The target is a bacterial Archease domain-containing protein.

Target sequence: MPYEYLDDIAISDVAFHAWSDSLEGLFVDAADAVVNTMVEDLGTLRDTVHRPISLEAESVEMLLFQFLQEFIFYKDAEQELLRPGGVEISGKDEEYVLCCQARGEKMDPERHNLLVDVKAVTFHRFSVQAVPEGWQATVVLDT

Starting nanobody binder, numbered sequentially along the chain: DVQLQASGGGSVQAGGSLRLSCVASQNVSSFDAMGWYRQVPGSQRERVALIARTSTFYAGSVEGRFTISRDNAKNSIYLQMNNLKPEDSAVYYCRAFLDDWYWGQGTQVTVSS

All structures and binding outcomes here come from computation, not measurement.

## Asp32 and Leu50

Is binding preserved, improved or reduced by the binder mutations Asp32Val and Leu50Trp? It is predicted to be roughly preserved. In CDR1, valine gives up aspartate's hydrogen bond to target Ser54 but rests against Ser54 and Cys99. In CDR2, tryptophan loses leucine's contact with target Val97 and only grazes Ser90. Backbone hydrogen bonds to target Glu56 disappear, while binder Trp101 gains one to Gly86. These changes may offset each other, and the starting sequence remains the working design.

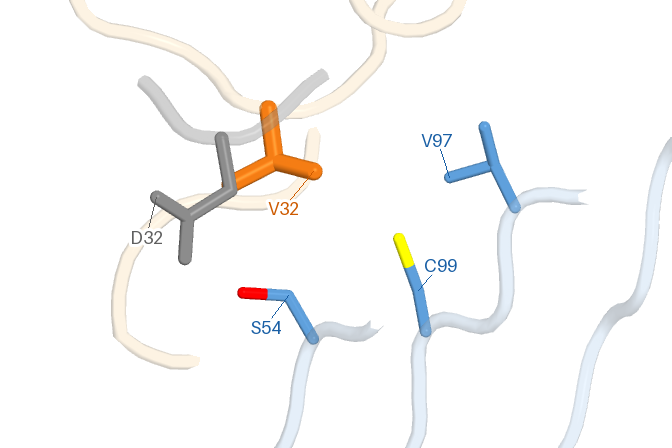
Asp32Val near target Ser54, Val97 and Cys99, with the old side chain gray, the new one orange and target residues blue. These views use one predicted model apiece and draw its polar contacts as dashes; the discussion ignores those that don't recur across predictions.

## Phe57

How does Phe57Ser change binding? It sharply erodes predicted binding, leaving no reliable placement on the target. The CDR2 ring lies over target Ser90 and Gly91, and small, polar serine probably cannot cover that surface.

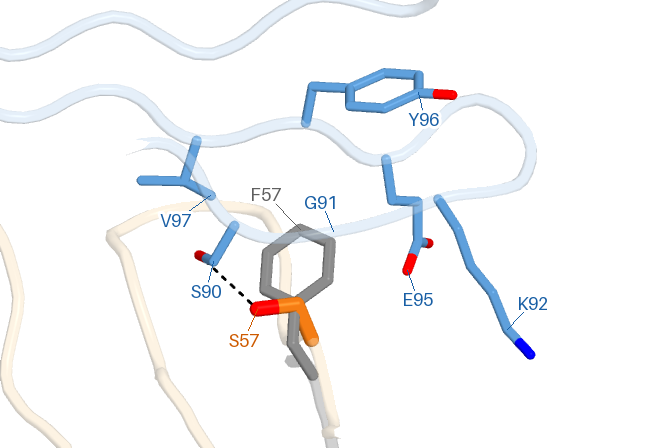
Phe57Ser beside target Ser90, Gly91 and Val97.

## Asp32 and Arg95

If the binder carried Asp32Glu and Arg95Tyr, would it bind more strongly? No, it is expected to weaken greatly, with no dependable pose. Tyrosine cannot reproduce the salt bridge from CDR3's Arg95 to target Glu88, and the longer glutamate may misplace the hydrogen bond to target Ser54. Either could be responsible.

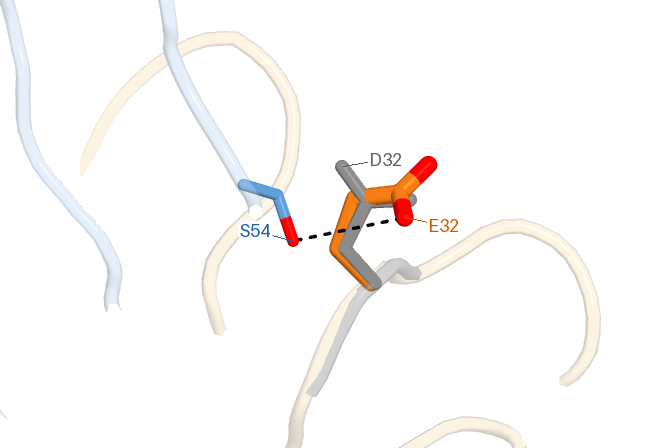
Asp32Glu beside target Ser54.

## Ala33 and Ala52

Do Ala33Ser and Ala52Phe leave the target bound more firmly than the working design does? No, far less firmly in the prediction, and the placement is uncertain. CDR1's Ala33 brushes target Cys99, while CDR2's Ala52 sits against target Glu56 and Val97. One mutation adds polarity and the other bulk, but their effects cannot be separated.

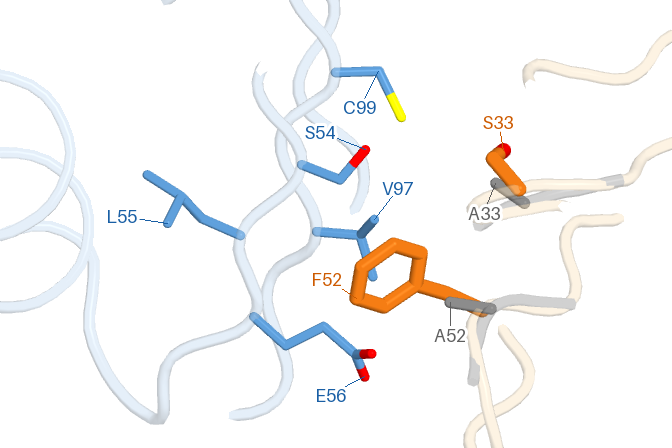
Ala52Phe and Ala33Ser laid onto the earlier design's pose, near target Glu56, Val97 and Cys99.

## Thr56 and Trp101

How do Thr56Glu and Trp101Phe change affinity? They lower predicted affinity steeply, and no trustworthy complex emerges. CDR2's Thr56 skims target Glu95, so a glutamate there might be repelled. CDR3's Trp101 leans on target Glu88 and Cys99, and the smaller ring's own effect is unresolved here.

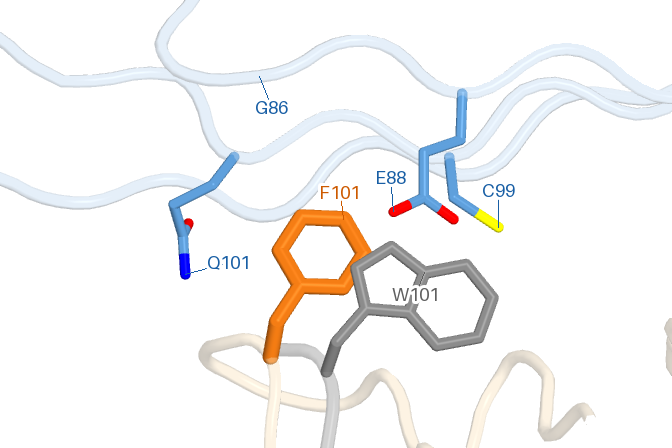
Trp101Phe near target Gly86, Glu88, Cys99 and Gln101.

## Arg95

Does Arg95Leu hurt binding? Yes, it badly hurts modelled binding, and the binder finds no convincing position. Leucine cannot form a salt bridge with target Glu88. Together with the tyrosine mutant, this suggests that the position needs its positive charge.

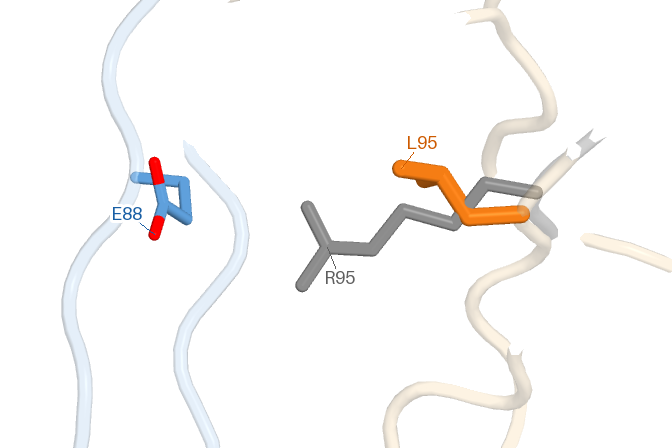
Arg95Leu beside target Glu88.

## Ala33 and Phe57

Is binding preserved, improved or reduced after Ala33Asp and Phe57Tyr? Predicted binding is greatly reduced, with the pose in doubt. Aspartate puts a charge where alanine lightly meets target Cys99, and tyrosine adds a hydroxyl to the ring over target Ser90 and Gly91. Burying either polar group could be costly.

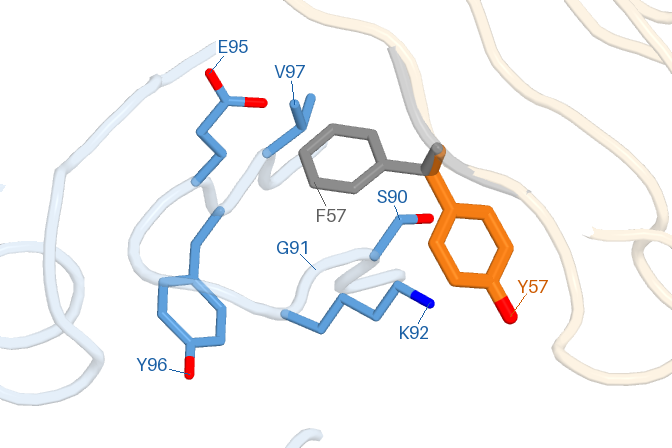
Phe57Tyr laid onto the earlier design's pose, near target Ser90, Gly91 and Val97.

## Phe97 and Asp100

What do Phe97Ile and Asp100Ser, both in CDR3, do to binding? They erode it heavily in the model, which yields no credible arrangement. Phe97 nestles against target Pro52, Cys99 and Cys100, and branched isoleucine may fit there less well than a flat ring. Asp100 only brushes target Gln101 and Arg103, though losing its charge could also matter.

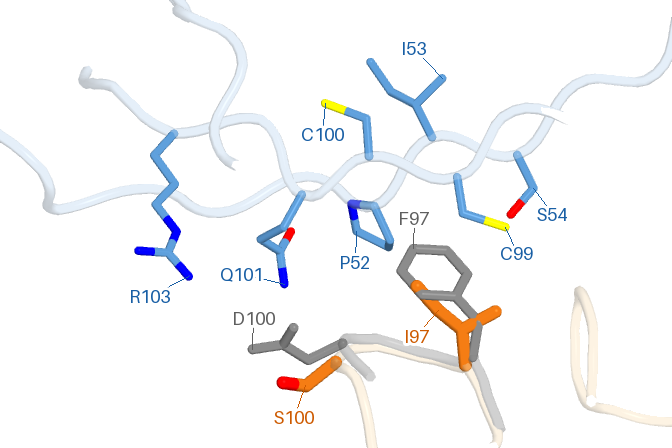
Phe97Ile and Asp100Ser laid onto the earlier design's pose, near target Pro52, Cys99, Gln101 and Arg103.

## Leu50 and Phe97

Would binding get stronger with Leu50Arg and Phe97Lys? No, it is predicted to weaken drastically, with no reliable pose. Both mutations put charges on largely nonpolar contacts: Leu50's with target Val97, and Phe97's with target Pro52, Cys99 and Cys100. Stripping water from those charges is a plausible penalty.

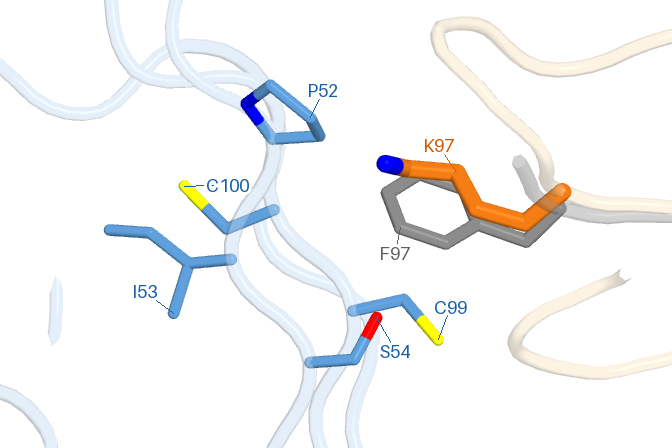
Phe97Lys laid onto the earlier design's pose, near target Pro52, Cys99 and Cys100.

## Asp32 and Thr54

Is the target held more firmly with Asp32Glu and Thr54Ser? No, much less firmly by computation, and the placement is unclear. Asp32 hydrogen-bonds to target Ser54, and CDR2's Thr54 to target Glu56. Both replacements keep the bonding group, so the contacts do not readily explain so large a drop.

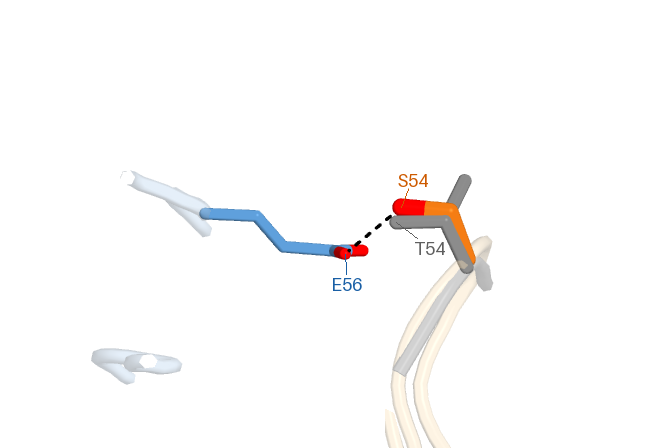
Thr54Ser beside target Glu56.

## Leu50

How does Leu50Gln change affinity? It lowers expected affinity and leaves the pose uncertain. Glutamine's polar amide is probably a poorer partner than leucine for the hydrophobic target Val97.

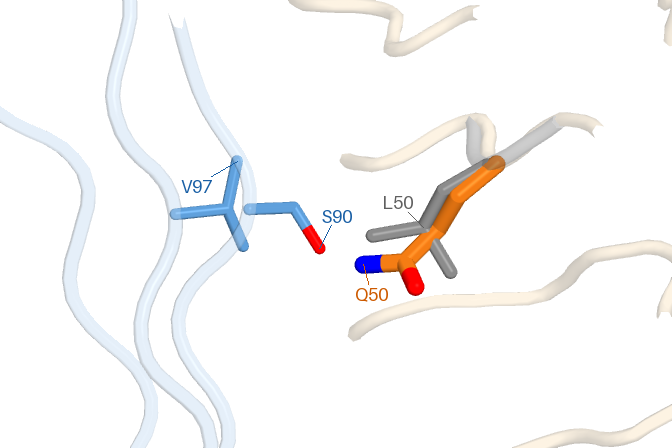
Leu50Gln laid onto the earlier design's pose, near target Ser90 and Val97.

## Ala33 and Arg53

Do Ala33Met and Arg53His hurt binding? Yes, predicted binding falls, without a dependable placement. Methionine may crowd target Cys99. CDR2's Arg53 bonds to target Glu56 through its backbone, which histidine could also do, although it gives up most of the positive charge near that acid.

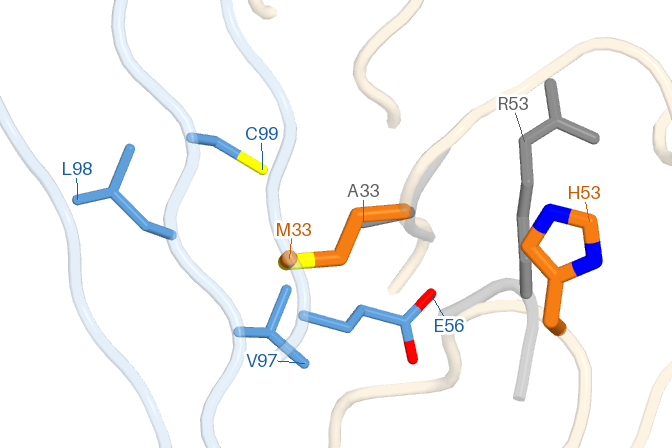
Ala33Met and Arg53His laid onto the earlier design's pose, near target Glu56 and Cys99.

## Asp32 and Ala52

Is binding preserved, improved or reduced with Asp32Val and Ala52Phe? Predicted binding is greatly improved, and this mutant becomes the working design. Phe52 keeps alanine's contacts with target Glu56 and Val97 and extends to Ser54 and Cys99, while Val32 drops the hydrogen bond to Ser54 and merely skims it.

Binder Arg53 gains a salt bridge to target Glu56, Ser55 a hydrogen bond to Glu95, and Asp100 one to Gln101. The backbone bonds to Glu56 and Leu50's close contact with Val97 are lost. The ring seems to fill spare room, but neither mutation is tested alone. Since Ala52Phe fares poorly alongside Ala33Ser, its neighbors probably matter.

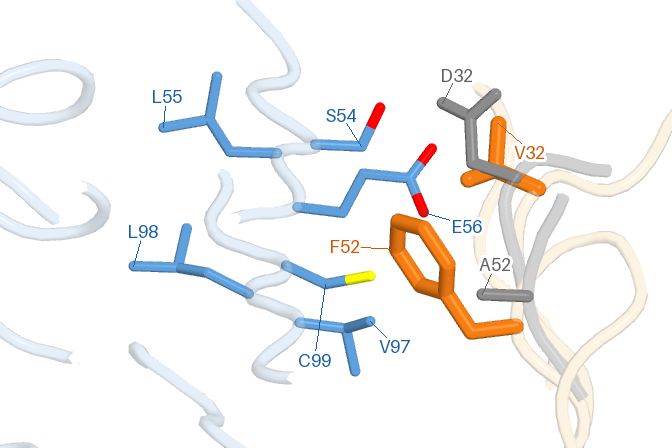
Ala52Phe and Asp32Val near target Ser54, Glu56, Val97 and Cys99.

## Arg53

What does Arg53Lys do to binding? It leaves modelled binding about as it is, and the working design keeps arginine. Lysine makes the same salt bridge to target Glu56, so either positive side chain appears to serve.

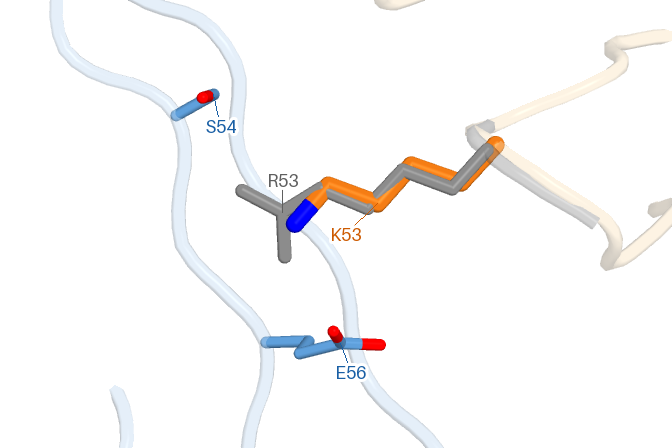
Arg53Lys beside target Ser54 and Glu56.

## Trp101

If the binder carried Trp101Phe, would it bind more strongly? Yes, binding is predicted to strengthen, and the mutation joins the working design. Phenylalanine retains the contacts with target Glu88 and Cys99 and adds Cys100, perhaps because the smaller ring seats more snugly. The earlier loss with this mutation may therefore reflect Thr56Glu or the different background.

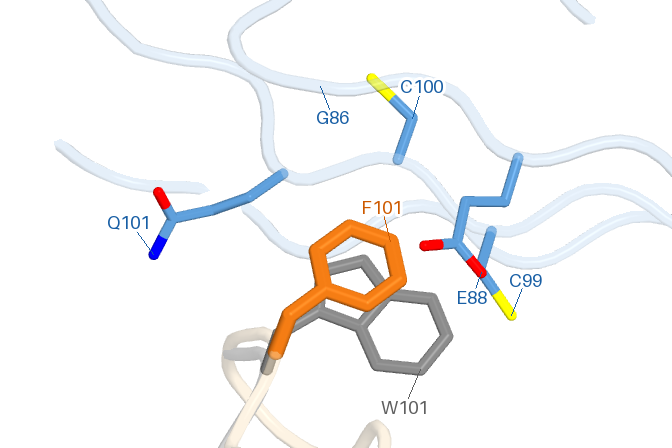
Trp101Phe near target Glu88, Cys99 and Cys100.

## Phe57 and Asp99

Do Phe57Ser and Asp99Ser give a firmer hold than the working design has? No, the computed hold is far weaker, with no credible pose. Phe57 now spans target Ser90, Gly91, Lys92, Glu95 and Val97. CDR3's Asp99 bonds to target Gln101 through its backbone, which serine could preserve. Losing the ring is the likelier cause, given Phe57Ser's earlier result alone.

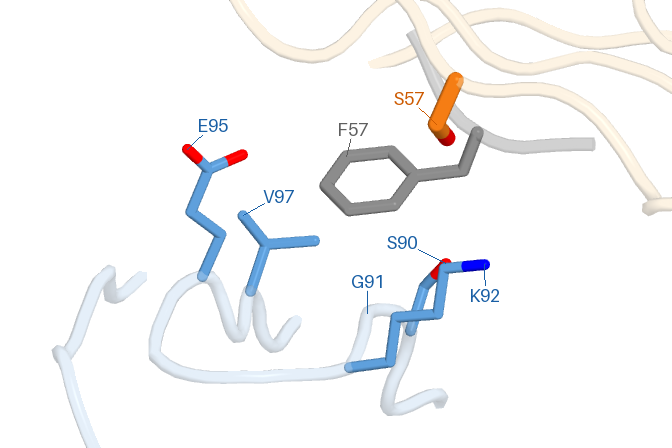
Phe57Ser near target Ser90, Gly91, Lys92, Glu95 and Val97.

## Leu50 and Arg53

How do Leu50Tyr and Arg53Lys change affinity? They raise predicted affinity, and both enter the working design. Where leucine only grazes target Ser90 and Val97, tyrosine lies against Ser90 and hydrogen-bonds to Glu88. Lys53 keeps the salt bridge to target Glu56 but lacks arginine's hydrogen bond to Ser54. Binder Arg95 and Phe101 gain close contact with target Glu88 and Gly86 respectively, while Phe97 loses Ile53. Because Arg53Lys alone changes little, tyrosine probably supplies the gain.

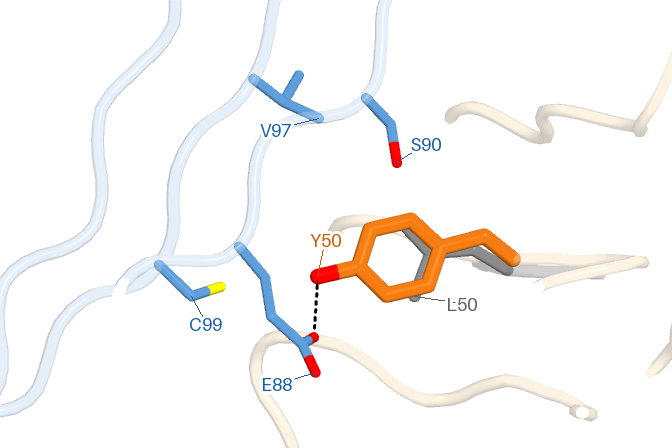
Leu50Tyr near target Glu88, Ser90 and Val97.

## Lys53 and Phe101

Do Lys53Leu and Phe101Trp hurt binding? Yes, severely in the prediction, leaving no reliable pose, so neither is kept. Leucine cannot form the salt bridge to target Glu56. Tryptophan restores the less favored ring where phenylalanine fits against target Gly86, Glu88, Cys99 and Cys100. Both may contribute.

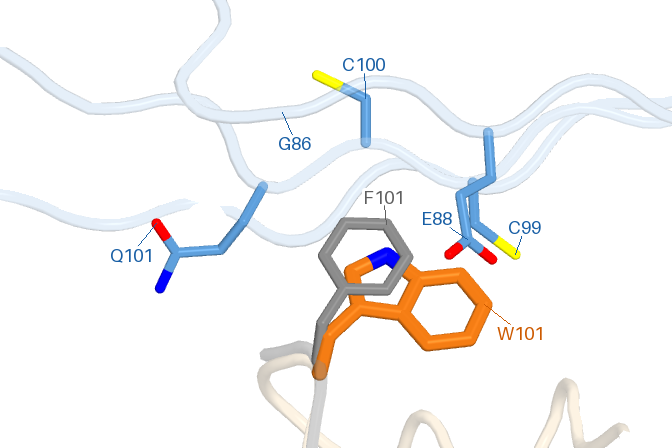
Phe101Trp laid onto the earlier design's pose, near target Gly86, Glu88, Cys99 and Cys100.

## What does this target want from a binder?

The best design carries Asp32Val, Leu50Tyr, Ala52Phe, Arg53Lys and Trp101Phe. It is predicted to bind far better than the starting nanobody, with a confidently modelled interface.

Final sequence: DVQLQASGGGSVQAGGSLRLSCVASQNVSSFVAMGWYRQVPGSQRERVAYIFKTSTFYAGSVEGRFTISRDNAKNSIYLQMNNLKPEDSAVYYCRAFLDDFYWGQGTQVTVSS

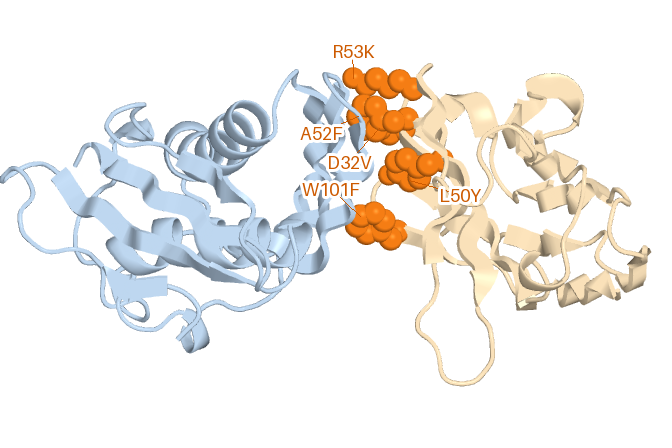
The final complex, with the target pale blue, the binder pale orange and the side chains that differ from the start as orange spheres.

The predictions favor aromatic rings laid across the target's strands. Binder Phe52 covers target Ser54, Glu56, Val97 and Cys99, and Phe57 covers Ser90, Gly91, Glu95 and Val97. Binder Phe97 and Phe101 both meet target Cys99 and Cys100, with phenylalanine preferred to tryptophan at 101.

They also favor partners for the target's acids. Target Glu88 takes salt bridges from binder Arg95 and framework Arg47, and hydrogen bonds from Tyr50 and framework Tyr37. Target Glu56 pairs with lysine or arginine at binder position 53, and Glu95 with binder Ser55. At the edge, binder Asp99 and Asp100 engage target Gln101 and Arg103.

The clearest things to avoid are serine at binder position 57, an uncharged residue at 95 and glutamine at 50. Replacing Ala33 or Phe97, removing the charge at 53, or putting glutamate at 32 or 56 also looks unfavorable, though those mutations appear only in pairs.